The target is an SDR family oxidoreductase from the Terrabacteria group.

Target sequence: MGTLEGRLALVTGASRGIGEHCARSLAQQGARVALAARSEEDLNRVAQTLPNDPVTIVADLALQGAGSELANAAVEALGGIDILVNNAGVSEIKGQDEMVMRLNYHAPLETTKALMRQMAERGNGSVIHMSSVAGVTGVAELPTYGATKAALDSLTRSQAAQFGKYGVRVNGVAPGLIITEMWEEGRKTPGLADGLSDHIALGRWGEPDEIGSVVAFLASDAAAYITGQTIVVDGGFHAVTAWGDYV

Starting minibinder sequence: SRRIRRVLRKIPLVDFMYQANGDVDDDEDADDNENTLEGLRKNLKKQYKELIKEFIEIQEEEKQ

Structure prediction before any mutation:
């Protein structure tokens, strides 16, 4: 019996990577999941791997108002939404700061605002904003990306304050270095893997389902007193000083 | 070595950026232009492969 039995979830950016694994973790705990992304083909591939009769919704969150339209479609398809995972986003795009802000901040804001009334009326809700370690530490190559994630961390606190009295919790997850399919080439390269994890206290990169499990926890009643928090899940990358680097 | 440390700094950054673009389509017909949404993933894959190749080359040179 899963911890999320009977729950209804919307996951954005669900067609691969961290979002796919968030959707899988929620479904494995009993939630029925609406999967949102741009690629119908990739969404169908992911849906075929999930239990509990998932639905797919094609959405381009770069379009103004698409977050509201997505939220409405998800409620129509599932009958309501108890869990929202705002994972869709994009890294730094040179010369495209407004697009990065659109996708990483405005789209999650639109989607969340569109769902908040029905979550408050149901007296239950868990919103998880996918943040990043780049929003809590400086990365020279990612100034706009980092700013958007810091903005989400602030939004997390404000929305928690605004909607806590209605039983709606709002939290964030800030991943560190997480394995992608691209990592397989690096893993196979002799001598490379050792050097790529030197600054991570746990000595390894994270797996996508290690993010998914935290999302499922935050969505569950085990996290009932947790709201307004952005939880860094990075194997100690950001919080632990690598004293060896000073020598 | 200094050369290997430079490459080892860049590889995780490229992978981290790729991680952040999980919902961007793989468009094999798109340009590899890092300045567009459509070309970003393709460009990051290309950069990663070039960095891996560079790492291997430096490693072989320094063995000798």
């Amino acid at each position: 019996m899963g911890t999320l039995e009977g729950r209804l979830a919307l996951v954005t950016g669900a067609s691969r990577g961290i979002g796919e694994h968030c959707a899988r973790s929620l479904a494995q705990q009993g939630a029925r999941v609406a999967l949102a992304a741009r690629s119908e083909e990739d969404l169908n591939r992911v849906a075929q791997t999930l239990p509990n009769d998932p639905v797919t919704i094609v959405a381009d969150l770069a379009l103004q108002g698409a977050g509201s339209e997505l939220a409405n479609a998800a409620v129509e398809a599932l009958g309501g939404i108890d869990i929202l995972v705002n994972n869709a986003g994009v890294s730094e795009i040179k010369g495209q700061d407004e697009m990065v802000m659109r996708l990483n901040y405005h789209a999650p804001l639109e989607t969340t605002k569109a769902l908040m009334r029905q979550m408050a009326e149901r007296g239950n809700g868990s919103v998880i904003h996918m943040s990043s370690v780049a929003g809590v530490t400086g990365v020279a190559e990612l100034p706009t990306y980092g700013a958007t994630k810091a903005a989400l961390d602030s939004l997390t606190r404000s929305q928690a304050a605004q909607f806590g009295k209605y039983g709606v919790r709002v939290n964030g997850v800030a991943p560190g270095l997480i394995i992608t399919e691209m990592w397989e080439e690096g893993r196979k390269t002799p001598g490379l893997a050792d050097g790529l994890s030197d600054h991570i206290a746990l000595g390894r990169w994270g797996e996508p389902d290690e993010i998914g499990s935290v999302v499922a926890f935050l969505a569950s009643d085990a996290a009932a007193y947790i709201t307004g928090q952005t939880i860094v899940v990075d194997g100690g990358f950001h919080a632990v000083t690598a004293w060896g680097d000073y020598v | 070595s200094r050369r290997i440390r430079r490459v080892l700094r860049k590889i995780p950054l490229v992978d981290f950026m790729y991680q952040a673009n999980g919902d961007v389509d793989d468009d094999e017909d798109a340009d590899d232009n890092e300045n567009t949404l459509e070309g970003l993933r393709k460009n990051l894959k290309k950069q990663y492969k070039e960095l891996i190749k560079e790492f291997i080359e430096i490693q072989e040179e320094e063995k000798q």

Every structure and binding effect we discuss is inferred by computation, not observed in an experiment.

## Asp23Ala

We begin with Asp23Ala, in a binder loop where the aspartate rests against the target's Gly13 and Ala88. This variant probably binds about as strongly as the starting design, which remains our reference. Alanine keeps Ala88 and forms a backbone hydrogen bond with target Gly89, while binder Gly22 loses one to target Arg16. The gains and losses may cancel.

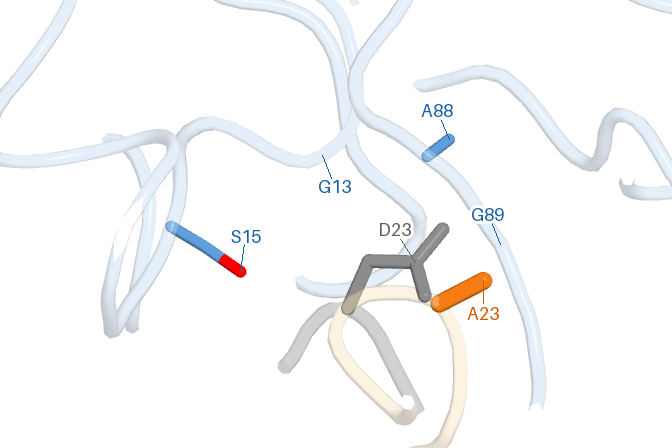
Asp23Ala, with the old side chain gray, the new one orange, and target Gly13, Ser15, Ala88 and Gly89 blue. Only one of the repeated predictions is pictured each time, with dashes for its possible hydrogen bonds; the description keeps to bonds found in a majority of the models.

## Ala20Phe

Ala20Phe enlarges a residue of the binder's first helix that sits against target Ser91 and Tyr145. With it in place, the binder is predicted to underperform the reference by a wide margin. No reliable bound arrangement emerges, so we can only infer that the ring lacks room.

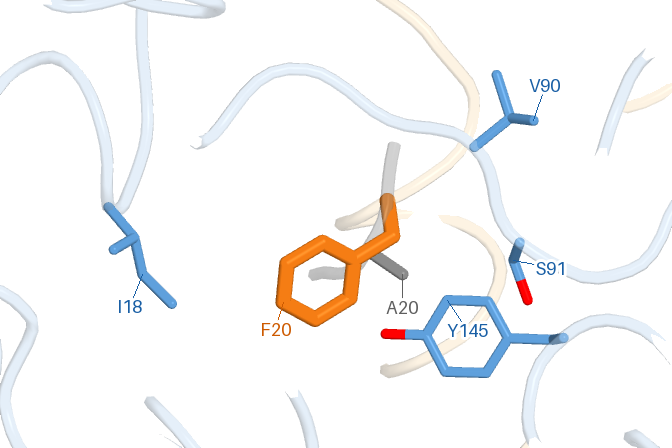
Ala20Phe beside target Ile18, Val90, Ser91 and Tyr145.

## Tyr18Ile and Asp23Thr

Now we pair Tyr18Ile with Asp23Thr. The tyrosine lies along target Thr180, Glu181 and Met182 and hydrogen-bonds to Glu181; the aspartate touches Gly13 and Ala88. In this variant, the binder's predicted hold is weaker. Isoleucine retains only Met182, whereas threonine keeps both neighbors and bonds to the target's Gly89 backbone. Losing the tyrosine is a plausible cause, though we cannot separate the substitutions.

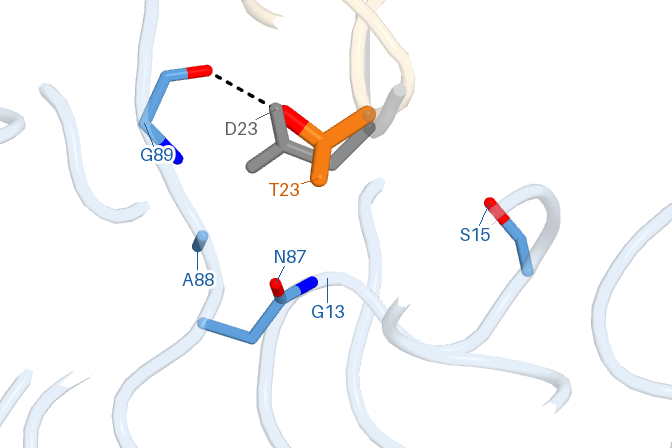
Asp23Thr near target Gly13, Ala88 and Gly89.

## Pro12Met

Pro12Met replaces a first-helix proline that contacts target Leu196 and Trp205. This form is computed to perform better than the reference, and takes its place. Methionine keeps Trp205 and trades Leu196 for Leu177. A longer side chain probably reaches further into this hydrophobic patch, and removing proline may also steady the helix.

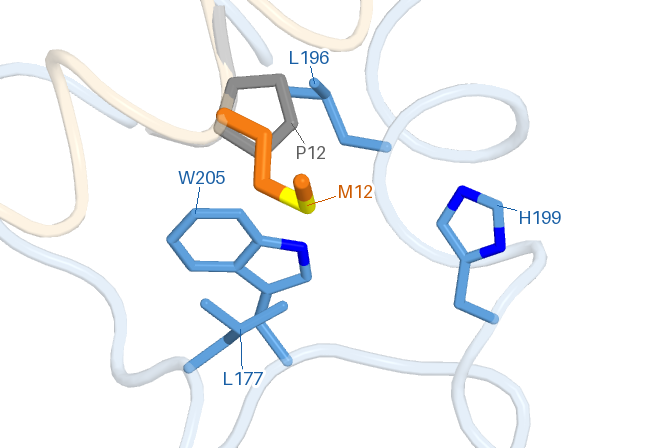
Pro12Met among target Leu177, Leu196, His199 and Trp205.

## Leu44Phe

In the binder's second helix, Leu44Phe changes a residue that only grazes target Met182. The variant probably binds as strongly as the reference, so leucine stays. The ring merely brushes target Ser91 and Met182, apparently too lightly for its bulk to matter.

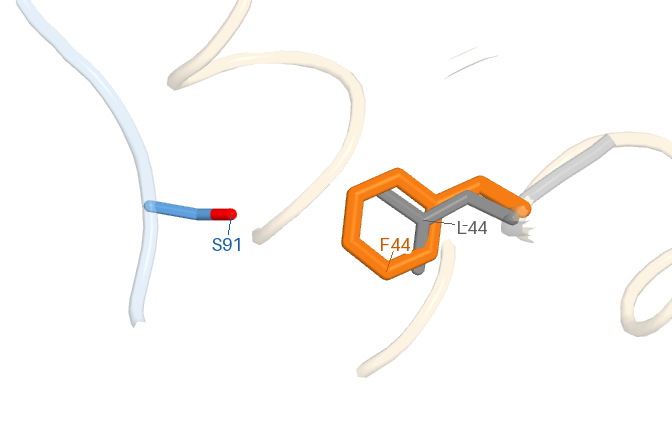
Leu44Phe with target Ser91.

## Arg9Tyr

Back in the first helix, Arg9Tyr replaces an arginine that forms a salt bridge with target Glu141. With tyrosine in place, the binder is expected to match the reference. Tyrosine leans on Glu141 and hydrogen-bonds to it, which may compensate for the lost charge pair. We keep arginine.

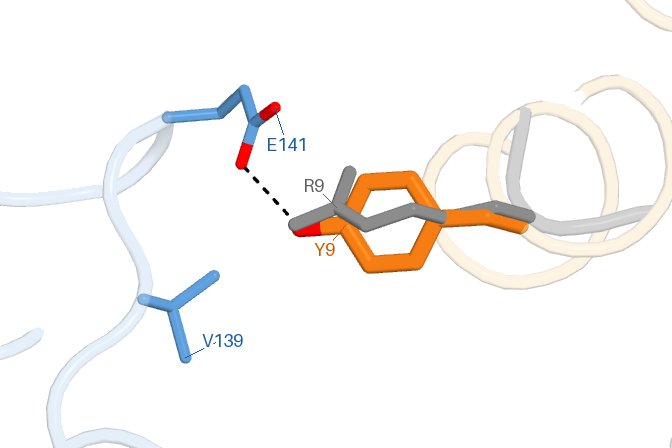
Arg9Tyr beside target Val139 and Glu141.

## Glu34Ser and Leu37Tyr

Glu34Ser alters a loop residue that skims target Ile93, and Leu37Tyr a second-helix residue touching target Val90 and Leu103. Here the modelled hold is essentially unchanged, and neither is kept. Serine makes no lasting contact. Tyrosine adds target Ile93, Met99 and a hydrogen bond to Arg38, so a richer set of contacts need not improve the prediction.

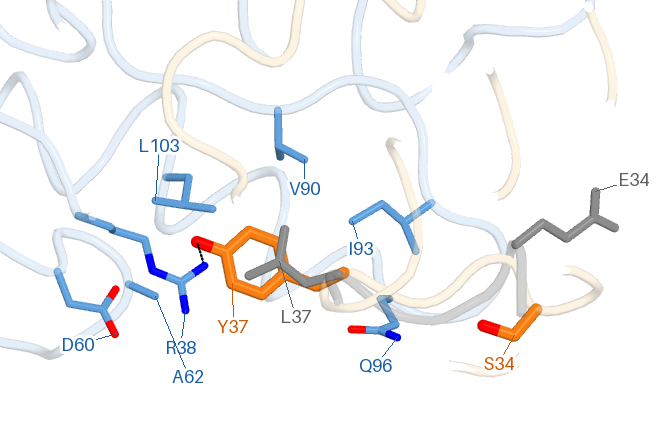
Leu37Tyr and Glu34Ser with target Arg38, Val90, Ile93 and Leu103.

## Asp15Leu

Consider Asp15Leu, in the first helix. The aspartate hydrogen-bonds to target Thr180 and lies against Met182 and Trp205. The leucine form is predicted to perform better and becomes the reference. It gives up the hydrogen bond but contacts target Trp183 alongside Met182 and Trp205. Burying a charge is costly, so these nonpolar neighbors probably prefer a hydrocarbon side chain.

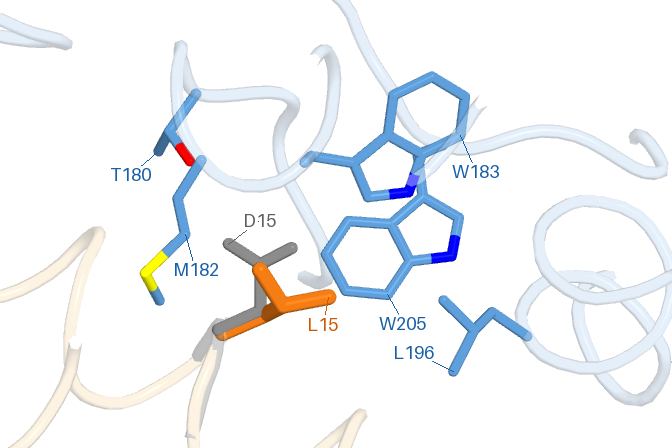
Asp15Leu among target Thr180, Met182, Trp183 and Trp205.

## Arg9His and Ile56Val

Arg9His revisits the salt bridge to target Glu141, while Ile56Val shortens a second-helix residue resting on target Thr189. The variant probably binds about as strongly, and the reference stands. Histidine hydrogen-bonds to Glu141, and valine scarcely reaches Thr189. As with tyrosine, a hydrogen bond seems an adequate replacement at position 9.

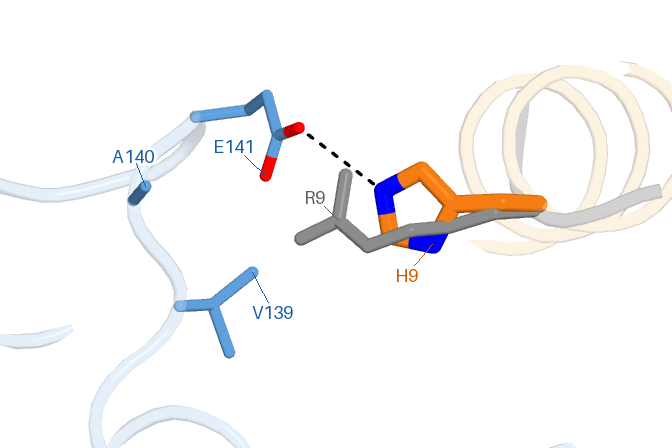
Arg9His near target Val139, Ala140 and Glu141.

## Leu15Phe and Leu40His

Leu15Phe changes the leucine against target Met182, Trp183 and Trp205, and Leu40His changes a second-helix leucine against target Ile93. With both in place, the binder is predicted to underperform the reference. Yet those contacts survive: phenylalanine adds target Leu196, and histidine hydrogen-bonds to target Ser91 and the Glu92 backbone. The contacts don't explain the loss, and either substitution could be responsible.

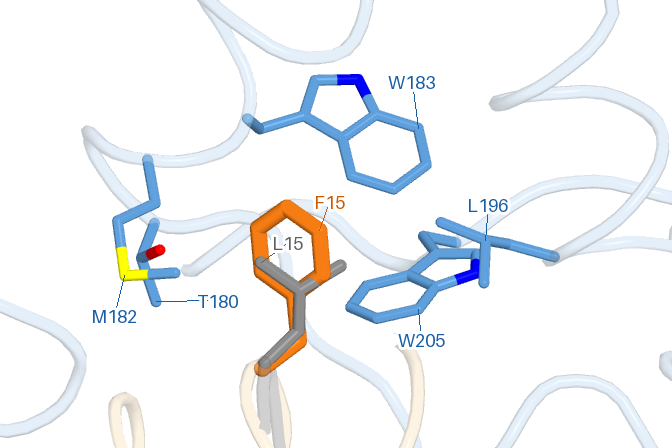
Leu15Phe among target Met182, Trp183, Leu196 and Trp205.

## Asn35Ser and Gln59Lys

Next come Asn35Ser and Gln59Lys. The loop asparagine bonds through its backbone to target Gln96; the glutamine, late in the second helix, hydrogen-bonds to the target's Pro190 backbone. The computed hold is about the same, so we keep neither. Serine preserves the backbone bond, while lysine finds no stable partner, suggesting that the Pro190 bond contributes little.

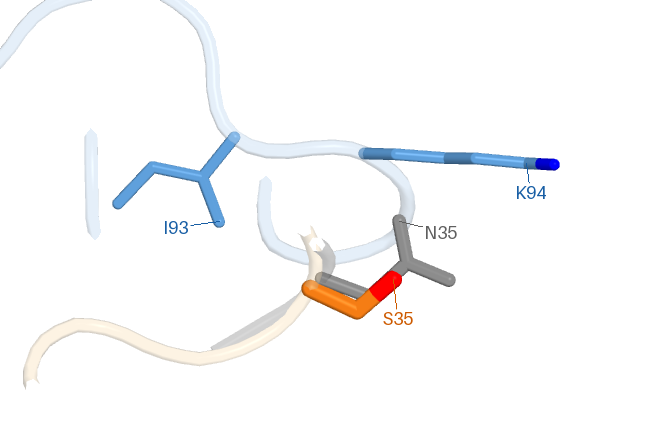
Asn35Ser beside target Ile93 and Lys94.

## Met12Arg

Met12Arg puts a charge where methionine now touches target Leu177 and Phe237. This form is predicted to perform on a par with the reference, and methionine stays. Arginine lies along target Leu177, Leu196 and Trp205 and hydrogen-bonds to the Gly195 and Leu196 backbones. Its long hydrocarbon stem probably does methionine's job while its tip finds polar partners.

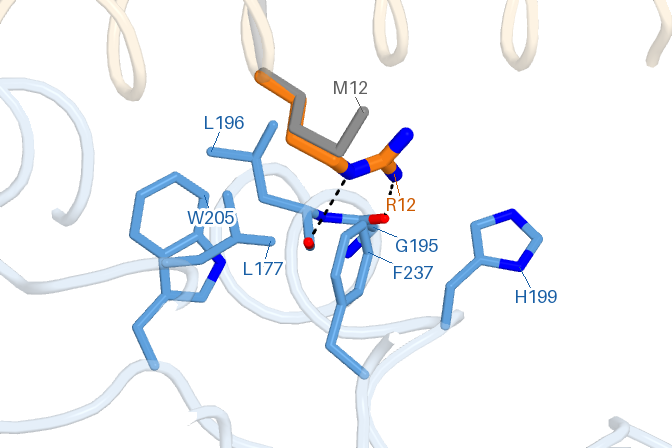
Met12Arg with target Leu177, Gly195, Leu196, Trp205 and Phe237.

## Leu15Ile and Tyr48Phe

Leu15Ile reshapes the residue facing target Met182, Trp183 and Trp205. Tyr48Phe alters a second-helix tyrosine that hydrogen-bonds to the target backbone at Met182 and Gly186. The variant probably binds as strongly as the reference, which we retain. Isoleucine keeps leucine's partners, and phenylalanine loses the bonds but rests on target Met182, Glu185 and Gly186. Nonpolar contact may suffice at both positions.

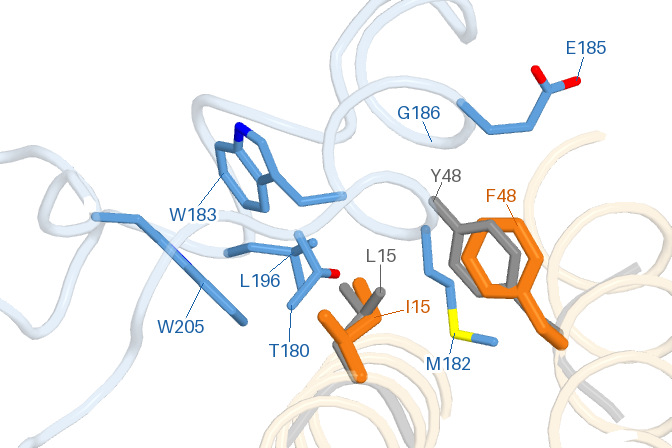
Leu15Ile and Tyr48Phe with target Met182, Trp183, Glu185, Gly186 and Trp205.

## Met17Arg and Gln59Lys

Met17Arg replaces a first-helix methionine touching target Ser91, Glu92 and Leu142, and Gln59Lys again replaces the partner of target Pro190. With these in place, the binder is expected to match the reference, and neither carries forward. Arginine keeps Ser91 and Leu142 and bonds to the Glu92 backbone, apparently standing in for methionine. Lysine again has no persistent contact.

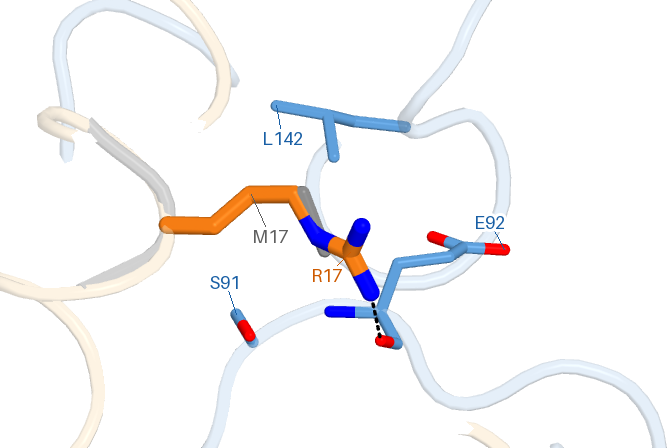
Met17Arg beside target Ser91, Glu92 and Leu142.

## Asp25Pro and Leu37Pro

Now take Asp25Pro with Leu37Pro. The loop aspartate brushes target Arg16, Arg38 and Ser39; the leucine by now only skims target Arg38, Val90, Ile93 and Leu103. In this variant the predicted hold is stronger, giving us a new reference. Binder Pro25 settles against target Ser39, and Pro37 against target Val90, Ile93 and Met99.

Remember that tyrosine at 37 reached those same residues in a variant with no gain. Proline restricts backbone motion, so stiffening the loop and the start of the second helix may be what matters, although we cannot credit either substitution alone.

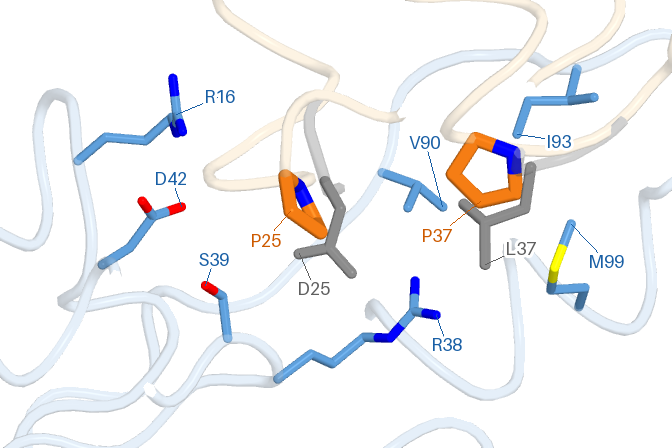
Leu37Pro and Asp25Pro with target Ser39, Val90, Ile93 and Met99.

## Ala20Phe on the current reference

We return to Ala20Phe, where alanine now shares a backbone hydrogen bond with target Ser91 and still touches Ser91 and Tyr145. This form is predicted to perform worse than the reference. The ring meets target Ser132 and Tyr145 but loses Ser91, and binder Asn21 shifts its bond from that serine's backbone to its side chain. Again the likely problem is crowding.

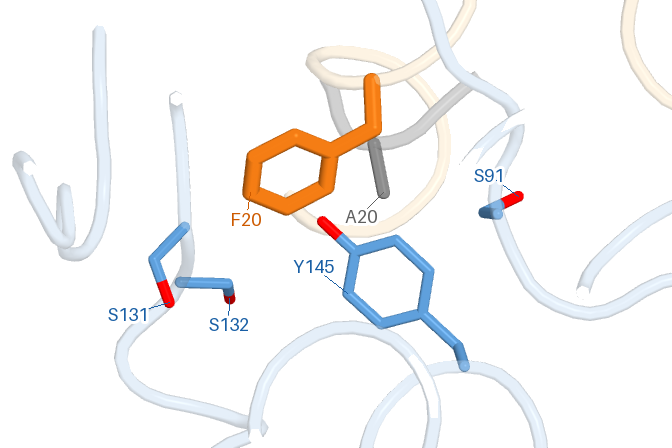
Ala20Phe among target Ser91, Ser131, Ser132 and Tyr145.

## Val14Leu

Val14Leu lengthens a first-helix residue in glancing contact with target Met182. The variant probably binds as strongly as the reference, so valine stays. Leucine's contact is just as faint, suggesting a peripheral position.

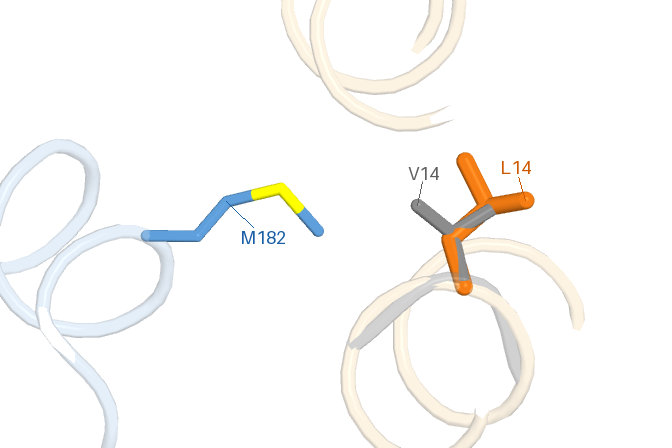
Val14Leu near target Met182.

## Leu13Ile

Next door, Leu13Ile changes a residue lying against target Glu141 and Leu142. With isoleucine in place, the binder is computed to match the reference, and leucine stays. Isoleucine keeps only Glu141, so the Leu142 contact seems dispensable here.

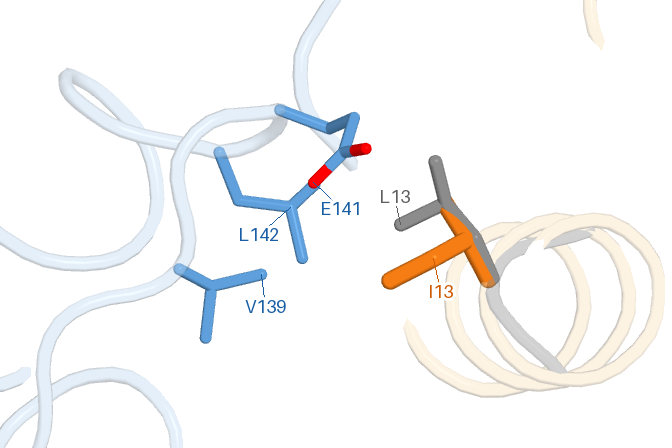
Leu13Ile beside target Val139, Glu141 and Leu142.

## What this target asks of a binder

Our best design carries Pro12Met, Asp15Leu, Asp25Pro and Leu37Pro, and is predicted to bind far better than the start.

Its sequence: SRRIRRVLRKIMLVLFMYQANGDVPDDEDADDNENTPEGLRKNLKKQYKELIKEFIEIQEEEKQ

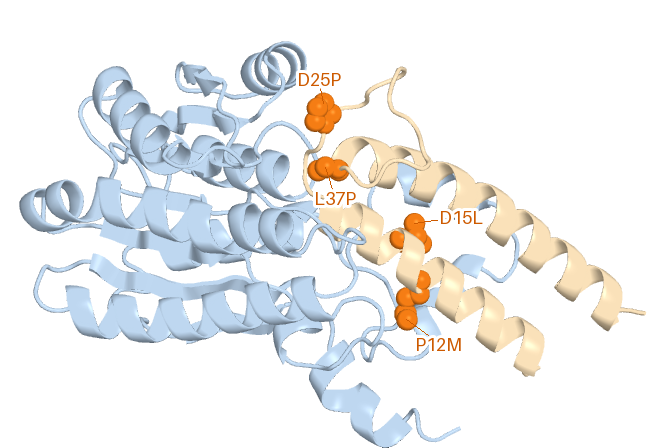
The final complex, with the target pale blue, the binder pale orange, and side chains that differ from the start as orange spheres.

The modelled interface centers on the binder's first helix. There the predictions favor a long side chain at 12, methionine or arginine, reaching target Leu177, and a branched aliphatic one at 15, against target Met182, Trp183 and Trp205. They favor small alanine at 20 and, less certainly, tyrosine at 18. Position 9 accepts several hydrogen-bond donors for target Glu141. Binder Phe16 sits among target Val133, Leu142, Tyr145 and Leu177, and binder Gln19 bonds to the target backbone at Gly176 and Ile178, though neither is varied here.

Beyond that helix, the predictions favor prolines at 25 and 37 together, and show no benefit from extra bulk at 14 or 44. They argue against returning to proline at 12 or aspartate at 15, against pairing Tyr18Ile with Asp23Thr or Leu15Phe with Leu40His, and most clearly against a bulky ring at 20.